The target was a bacterial multi-ubiquitin domain-containing protein.

Target sequence: MIIHEILIIDIEVYVKENREIPRGHHYLIMVDRQKYKVEQECLTGREILKLAGKNPPERFQLNQRFKGGKVVKVNYDQEVSFVEPGVEKFMTIPLDQTEGGK

Starting minibinder sequence: QYSKEYNEIKILILKQIRIYKRKKRNGDISKKEASRIIRELKKNFLMIHNPNYDDTDEEVDDEEFDEAADIFEAAL

Co-folded model of the target and the binder:
Amino acid sequence: MIIHEILIIDIEVYVKENREIPRGHHYLIMVDRQKYKVEQECLTGREILKLAGKNPPERFQLNQRFKGGKVVKVNYDQEVSFVEPGVEKFMTIPLDQTEGGK
Amino acid sequence: QYSKEYNEIKILILKQIRIYKRKKRNGDISKKEASRIIRELKKNFLMIHNPNYDDTDEEVDDEEFDEAADIFEAAL
Repeated sequence: MIIHEILIIDIEVYVKENREIPRGHHYLIMVDRQKYKVEQECLTGREILKLAGKNPPERFQLNQRFKGGKVVKVNYDQEVSFVEPGVEKFMTIPLDQTEGGK
Repeated sequence: QYSKEYNEIKILILKQIRIYKRKKRNGDISKKEASRIIRELKKNFLMIHNPNYDDTDEEVDDEEFDEAADIFEAAL
């Protein structure tokens, strides 16, 4: 029986080195300048916010930065793959209301 | 388009900065908490505005932020 070794892959490092992200491992993702270990290849935006302590997640907007500086909004039910090329890190924006609620 | 979404994120950040500055002035949240949130928002704006921005510093250069925000708003 061959024991399969699970590594902890630092996404930021692999992306900077233009390396393919190996599947079947654990990953370090960066959210707001802190790294978090994930044991899955994908999480939803909501799950990433909860992982980063942004509770309740609906009070924050998650954004994803790619290599080259492109930034996009991540919806709460949107699945995000960490093994896809170019994902660099995540950023959160607290959402507070000035008027009108909801 | 990516550039449209990119601008919308920067607009959202600037809006949140104004909201938290108001909350700080009104005493709606502690001064320390408001300052922390505003600092993080400014860093996020600079990181999006300048792809080469290095956000490892604990402080934000307010002049750098103000210049970047002015440039962005002038380009709208």

All structures were predicted, and the binding outcomes were computed from them rather than measured.

## Variant 1: N44F

N44, in the binder's second helix, lay against target M91 and hydrogen-bonded to the backbone of T92. With N44F, affinity for the target was predicted to increase greatly. The ring gave up the hydrogen bond but reached target N63, V71 and I93 as well as M91, and binder L41 gained contact with target I93. Phenylalanine probably covered a mostly nonpolar patch that the small, polar asparagine had left open. This variant became the parent sequence, the basis for further edits and comparisons.

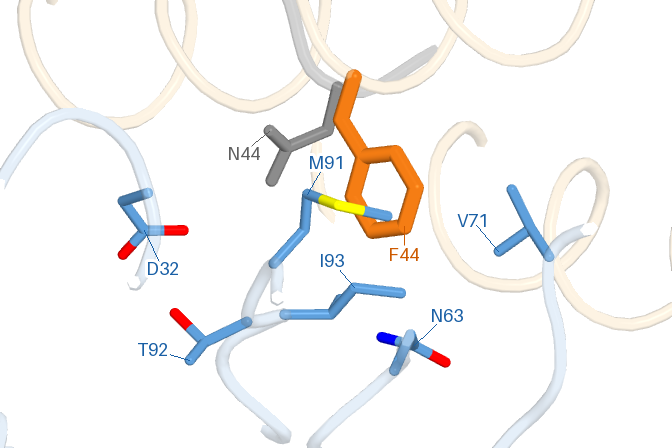
N44F is shown among target N63, V71, M91, T92 and I93, with the old side chain gray, the new one orange and target residues blue. Each close-up shows one of several predicted models, with close polar atoms joined by dashes; the description keeps to bonds found in a majority of the models.

## Variant 2: M47E and I48N

Further along the second helix, M47 rested on target R65 and M91, while I48 grazed target V71. The M47E/I48N variant was predicted to perform far worse than the parent sequence. E47 traded the methionine's contacts for a salt bridge with target K89, and N48 only brushed target G69 and V71. The ion pair apparently could not replace nonpolar packing, although either edit may have contributed.

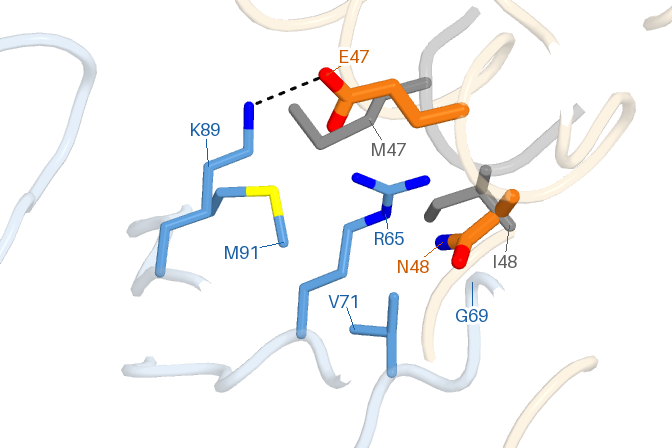
M47E and I48N are shown with target R65, G69, V71, K89 and M91.

## Variant 3: I13M and K23Y

In the first helix, I13 touched target I93, and K23 formed a salt bridge with target D96. For I13M with K23Y, the predicted outcome was a loss of affinity. M13 still met I93, but Y23 offered D96 only a hydrogen bond, and binder Y20 lost its contacts with that aspartate. Weaker pairing around D96 was a plausible cause, though a cost from the more flexible methionine could not be excluded.

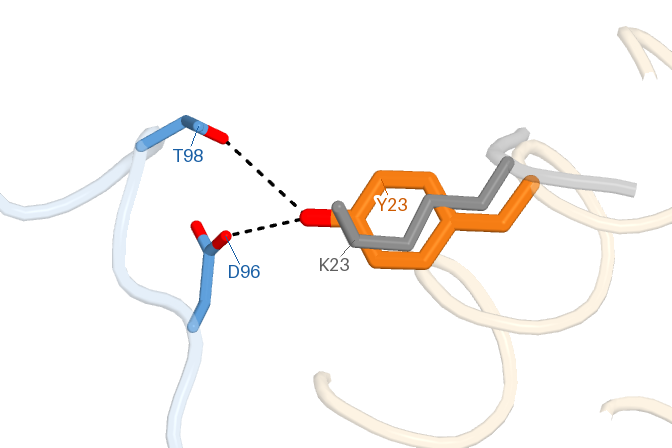
K23Y is shown beside target D96 and T98.

## Variant 4: F44Q

Binder F44 spanned target N63, V71, M91 and I93. On its replacement by glutamine, affinity was expected to decrease. Q44 behaved much like the original asparagine, touching M91 and hydrogen-bonding to the backbone of target T92. This supported the inference that broad nonpolar coverage was worth more here than an amide's hydrogen bond.

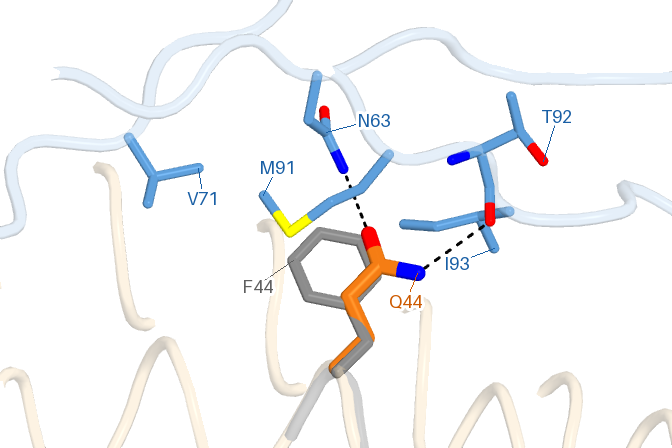
F44Q is shown with target N63, V71, M91, T92 and I93.

## Variant 5: M47A

M47A shortened the binder side chain that lay across target R65 and M91. In the prediction, this variant fared far worse than the parent sequence. A47 scarcely reached R65 and no longer met M91. Packing was also lost between binder Y20 and target D96, and between binder L41 and target I93. Methionine's length probably filled space that a methyl group could not.

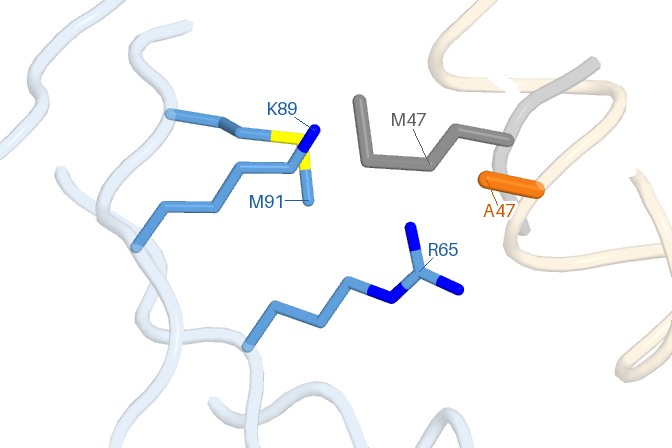
M47A is shown with target R65, K89 and M91.

## Variant 6: E40Y and K43Q

Binder E40 formed a salt bridge with target R33, whereas binder K43 placed a positive charge near that same arginine. The computed outcome for E40Y with K43Q was a large loss of affinity. Y40 touched target D32 and M91 and hydrogen-bonded to D32, while Q43 hydrogen-bonded to R33. Losing the salt bridge may have outweighed both these contacts and the relief of repulsion, but the edits were not tested separately.

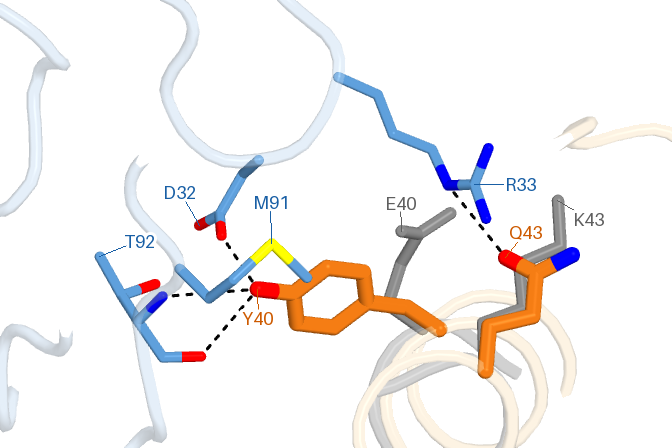
E40Y and K43Q are shown near target D32, R33, M91 and T92.

## Variant 7: L41N

L41, in the second helix, sat against target I93 and P94. With L41N, affinity was predicted to fall sharply. The binder could not be placed reliably on the target, so no new contacts could be assigned. A polar amide was presumably a poor partner for the hydrocarbon surfaces of isoleucine and proline.

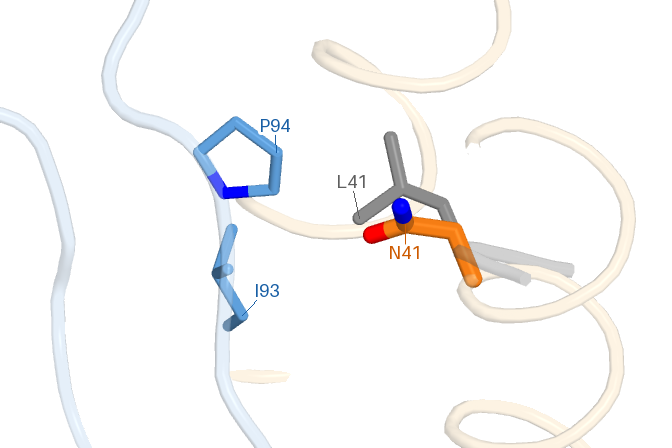
L41N is shown with target I93 and P94.

## Variant 8: Y20T

Y20, in the first helix, lay along target P94 and D96 and hydrogen-bonded to the latter. The Y20T variant was modelled as binding far more weakly than the parent sequence. T20 made no consistent contact with the target, and binder I19 lost touch with target T98. Threonine has a hydroxyl too, but probably lacked the reach and flat surface that let tyrosine engage both proline and aspartate.

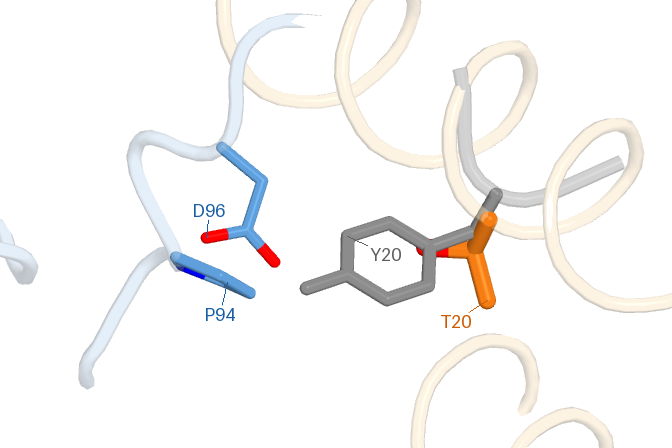
Y20T is shown beside target P94 and D96.

## Variant 9: I19L

The adjacent binder residue, I19, contacted target D96 and T98. For I19L, the prediction was a loss of affinity. L19 only skimmed target D96 and Q97, while binder L12 and Q16 lost contact with target Q61 and L95, respectively. Because leucine and isoleucine are isomers, the result suggested that the position of the branch mattered to the fit.

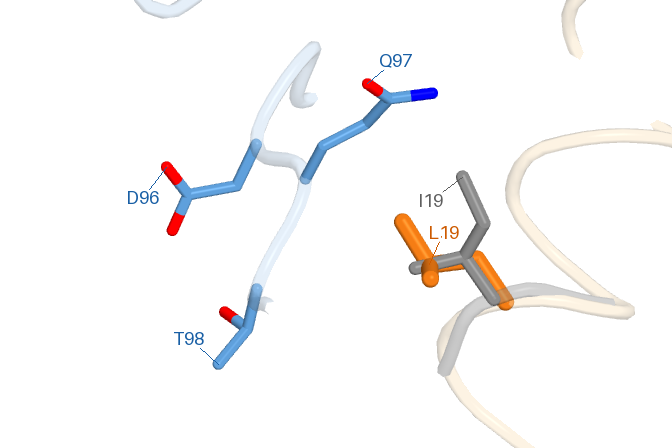
I19L is shown with target D96, Q97 and T98.

## Variant 10: Y6F and M47Y

Y6, early in the first helix, touched target V71, and binder M47 met target R65 and M91. With Y6F and M47Y together, affinity was expected to drop steeply. F6 contacted target K70 and V71, while Y47 leaned on R65 and hydrogen-bonded to it but missed M91. The other replacements of M47 had also lost M91, making this a plausible cause, although the share due to Y6F was unknown.

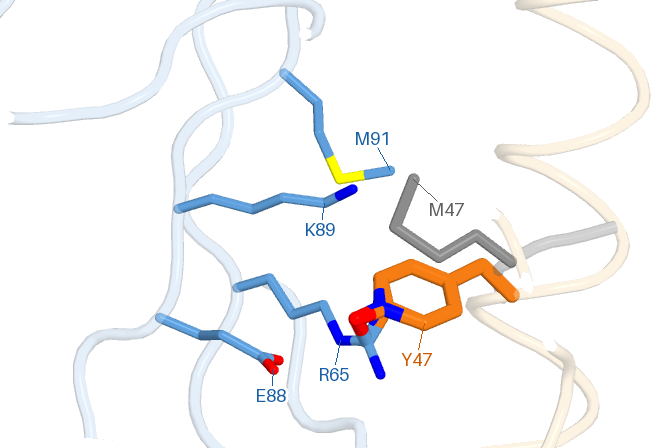
M47Y is shown among target R65, E88, K89 and M91.

## Variant 11: T56G

T56, in a binder loop, made only glancing contact with target R33. The T56G variant was predicted to perform about on par with the parent sequence. G56 formed a backbone hydrogen bond to R33, and the threonine side chain appeared to have contributed little. The edit was not carried forward.

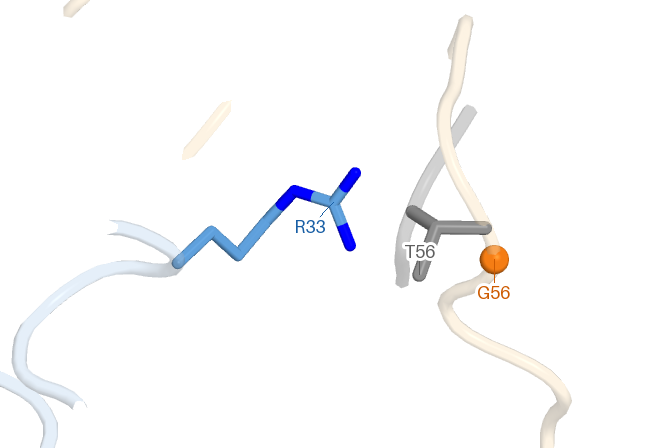
T56G is shown beside target R33.

## Variant 12: K23Y and F44I

Binder K23 paired with target D96, and binder F44 covered target N63, V71, M91 and I93. For K23Y with F44I, the predicted outcome was a large loss of affinity. Y23 replaced the salt bridge with hydrogen bonds to target D96 and T98, and I44 retained only M91. The reduced coverage suggested that position 44 needed reach as well as hydrophobicity, but the loss could not be assigned to one edit.

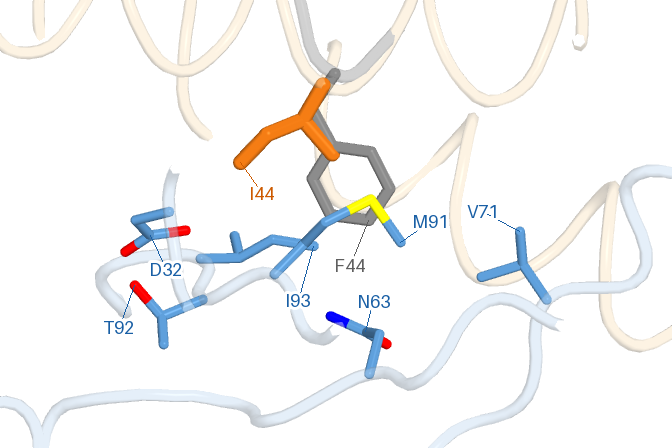
F44I is shown with target N63, V71, M91 and I93.

## Variant 13: Y6E

Binder Y6 rested against target V71. With glutamate in its place, affinity was predicted to increase. E6 kept that contact and added a hydrogen bond to the V71 backbone, while binder M47 gained contact with target K89. A carboxylate can accept a hydrogen bond from an exposed backbone amide, which may have anchored this end of the helix to the target strand. Y6E joined N44F in the parent sequence.

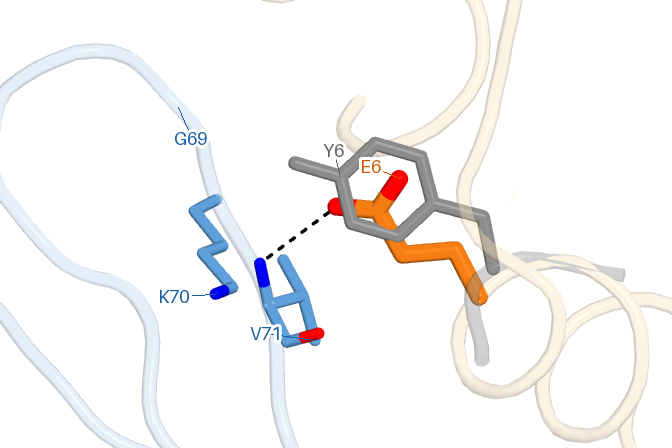
Y6E is shown alongside target G69, K70 and V71.

## Variant 14: M47A

M47A was applied to the updated parent sequence, in which M47 touched target R65, K89 and M91. In the prediction, the variant performed worse than that parent. A47 again made only marginal contact with R65, consistent with a need for a longer side chain. The penalty was smaller than in variant 5, perhaps because contacts elsewhere survived this time.

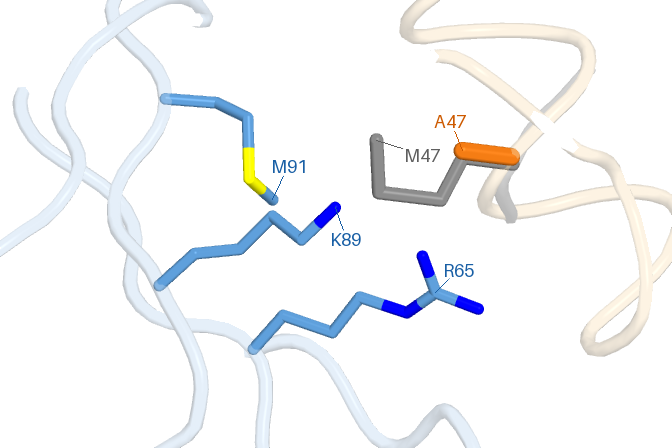
M47A is shown near target R65, K89 and M91.

## Variant 15: L12F

L12, in the first helix, fitted against target Q61, I93 and L95. The computed result for L12F was a large loss of affinity. F12 touched the same residues, but binder Q16 lost its packing against target P94 and L95, and its hydrogen bond moved from the backbone of target D96 to that of P94. The bulkier ring probably displaced this neighbour, one helical turn away.

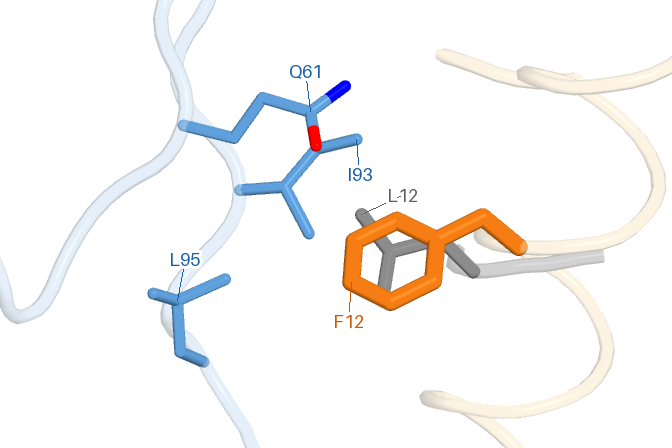
L12F is shown with target Q61, I93 and L95.

## Variant 16: K43F and D57R

Binder K43 held its positive charge close to target R33, which binder loop residue D57 touched only lightly. With K43F and D57R, affinity was expected to rise. F43 lay against R33, and R57 hydrogen-bonded to it through its own backbone. Replacing a repelling charge with an aromatic face suited to arginine may have helped, although neither edit was isolated. The gain came even though binder R36 and R39 now lay near like charges on target K54 and R33, and binder M47 kept only its contact with target M91. Both edits entered the parent sequence.

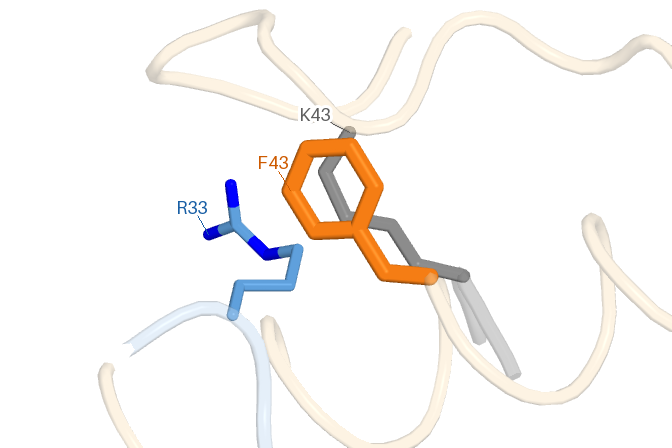
K43F is shown beside target R33.

## Variant 17: K15R

K15, in the first helix, had no persistent contact with the target. The K15R variant was modelled as binding about as well as the parent sequence. R15 just reached target Q97, and exchanging one positive side chain for another at the periphery probably altered little. The edit was not retained.

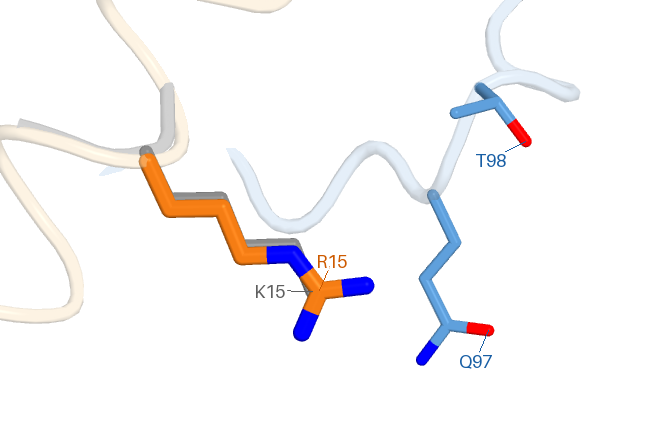
K15R is shown near target Q97 and T98.

## Variant 18: D28E

D28, in the loop between the binder's first and second helices, lacked any stable contact with the target. For D28E, the predicted outcome was essentially no change in affinity. E28 likewise found no steady partner, so the extra methylene presumably stayed outside the interface. The parent sequence was left unchanged.

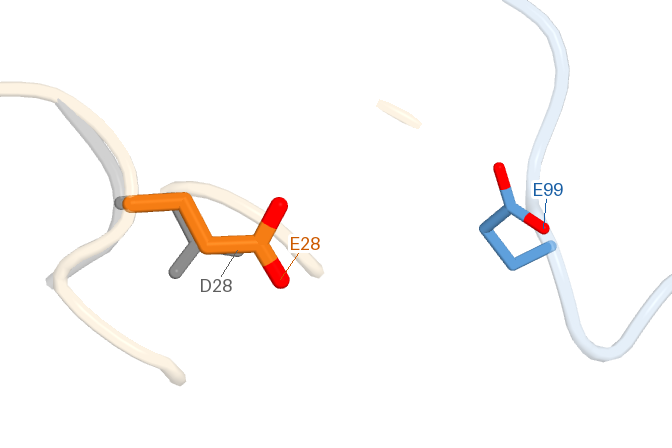
D28E is shown with target E99.

## Best design and target preferences

The highest-ranked design was variant 16, which carried Y6E, K43F, N44F and D57R. It was predicted to bind far better than the starting sequence, and its interface was modelled with confidence.

Final sequence: QYSKEENEIKILILKQIRIYKRKKRNGDISKKEASRIIRELKFFFLMIHNPNYDDTREEVDDEEFDEAADIFEAAL

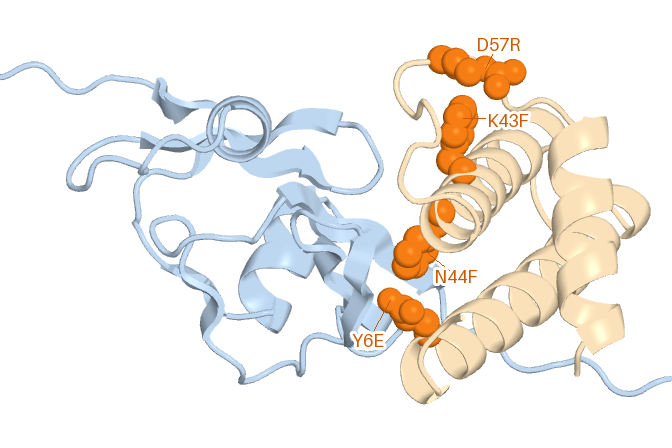
The whole final complex is shown with the target pale blue, the binder pale orange and the side chains that differ from the start as orange spheres.

The predictions favored a nonpolar centre over the target's strands. An aromatic ring at binder position 44 covered target N63, V71, M91 and I93, supported by leucine at 41 against target I93 and P94 and by methionine at 47 against target M91. On the first helix, they favored leucine at 12, which appeared to leave room for Q16 to hydrogen-bond to the backbone of target D96. Isoleucine at 19, tyrosine at 20 and probably a positive charge at 23 suited the target loop around that aspartate, and glutamate at 6 suited the backbone of target V71. Around target R33, the preferred combination was glutamate at 40, phenylalanine at 43 and arginine at 57, although this evidence came only from paired edits.

The predictions disfavored polar or shortened side chains in the nonpolar centre, extra bulk at 12, altered branching at 19 and a small residue at 20. New hydrogen bonds or salt bridges did not rescue variants that gave up central packing, while the edits tried at peripheral positions 15, 28 and 56 made little predicted difference.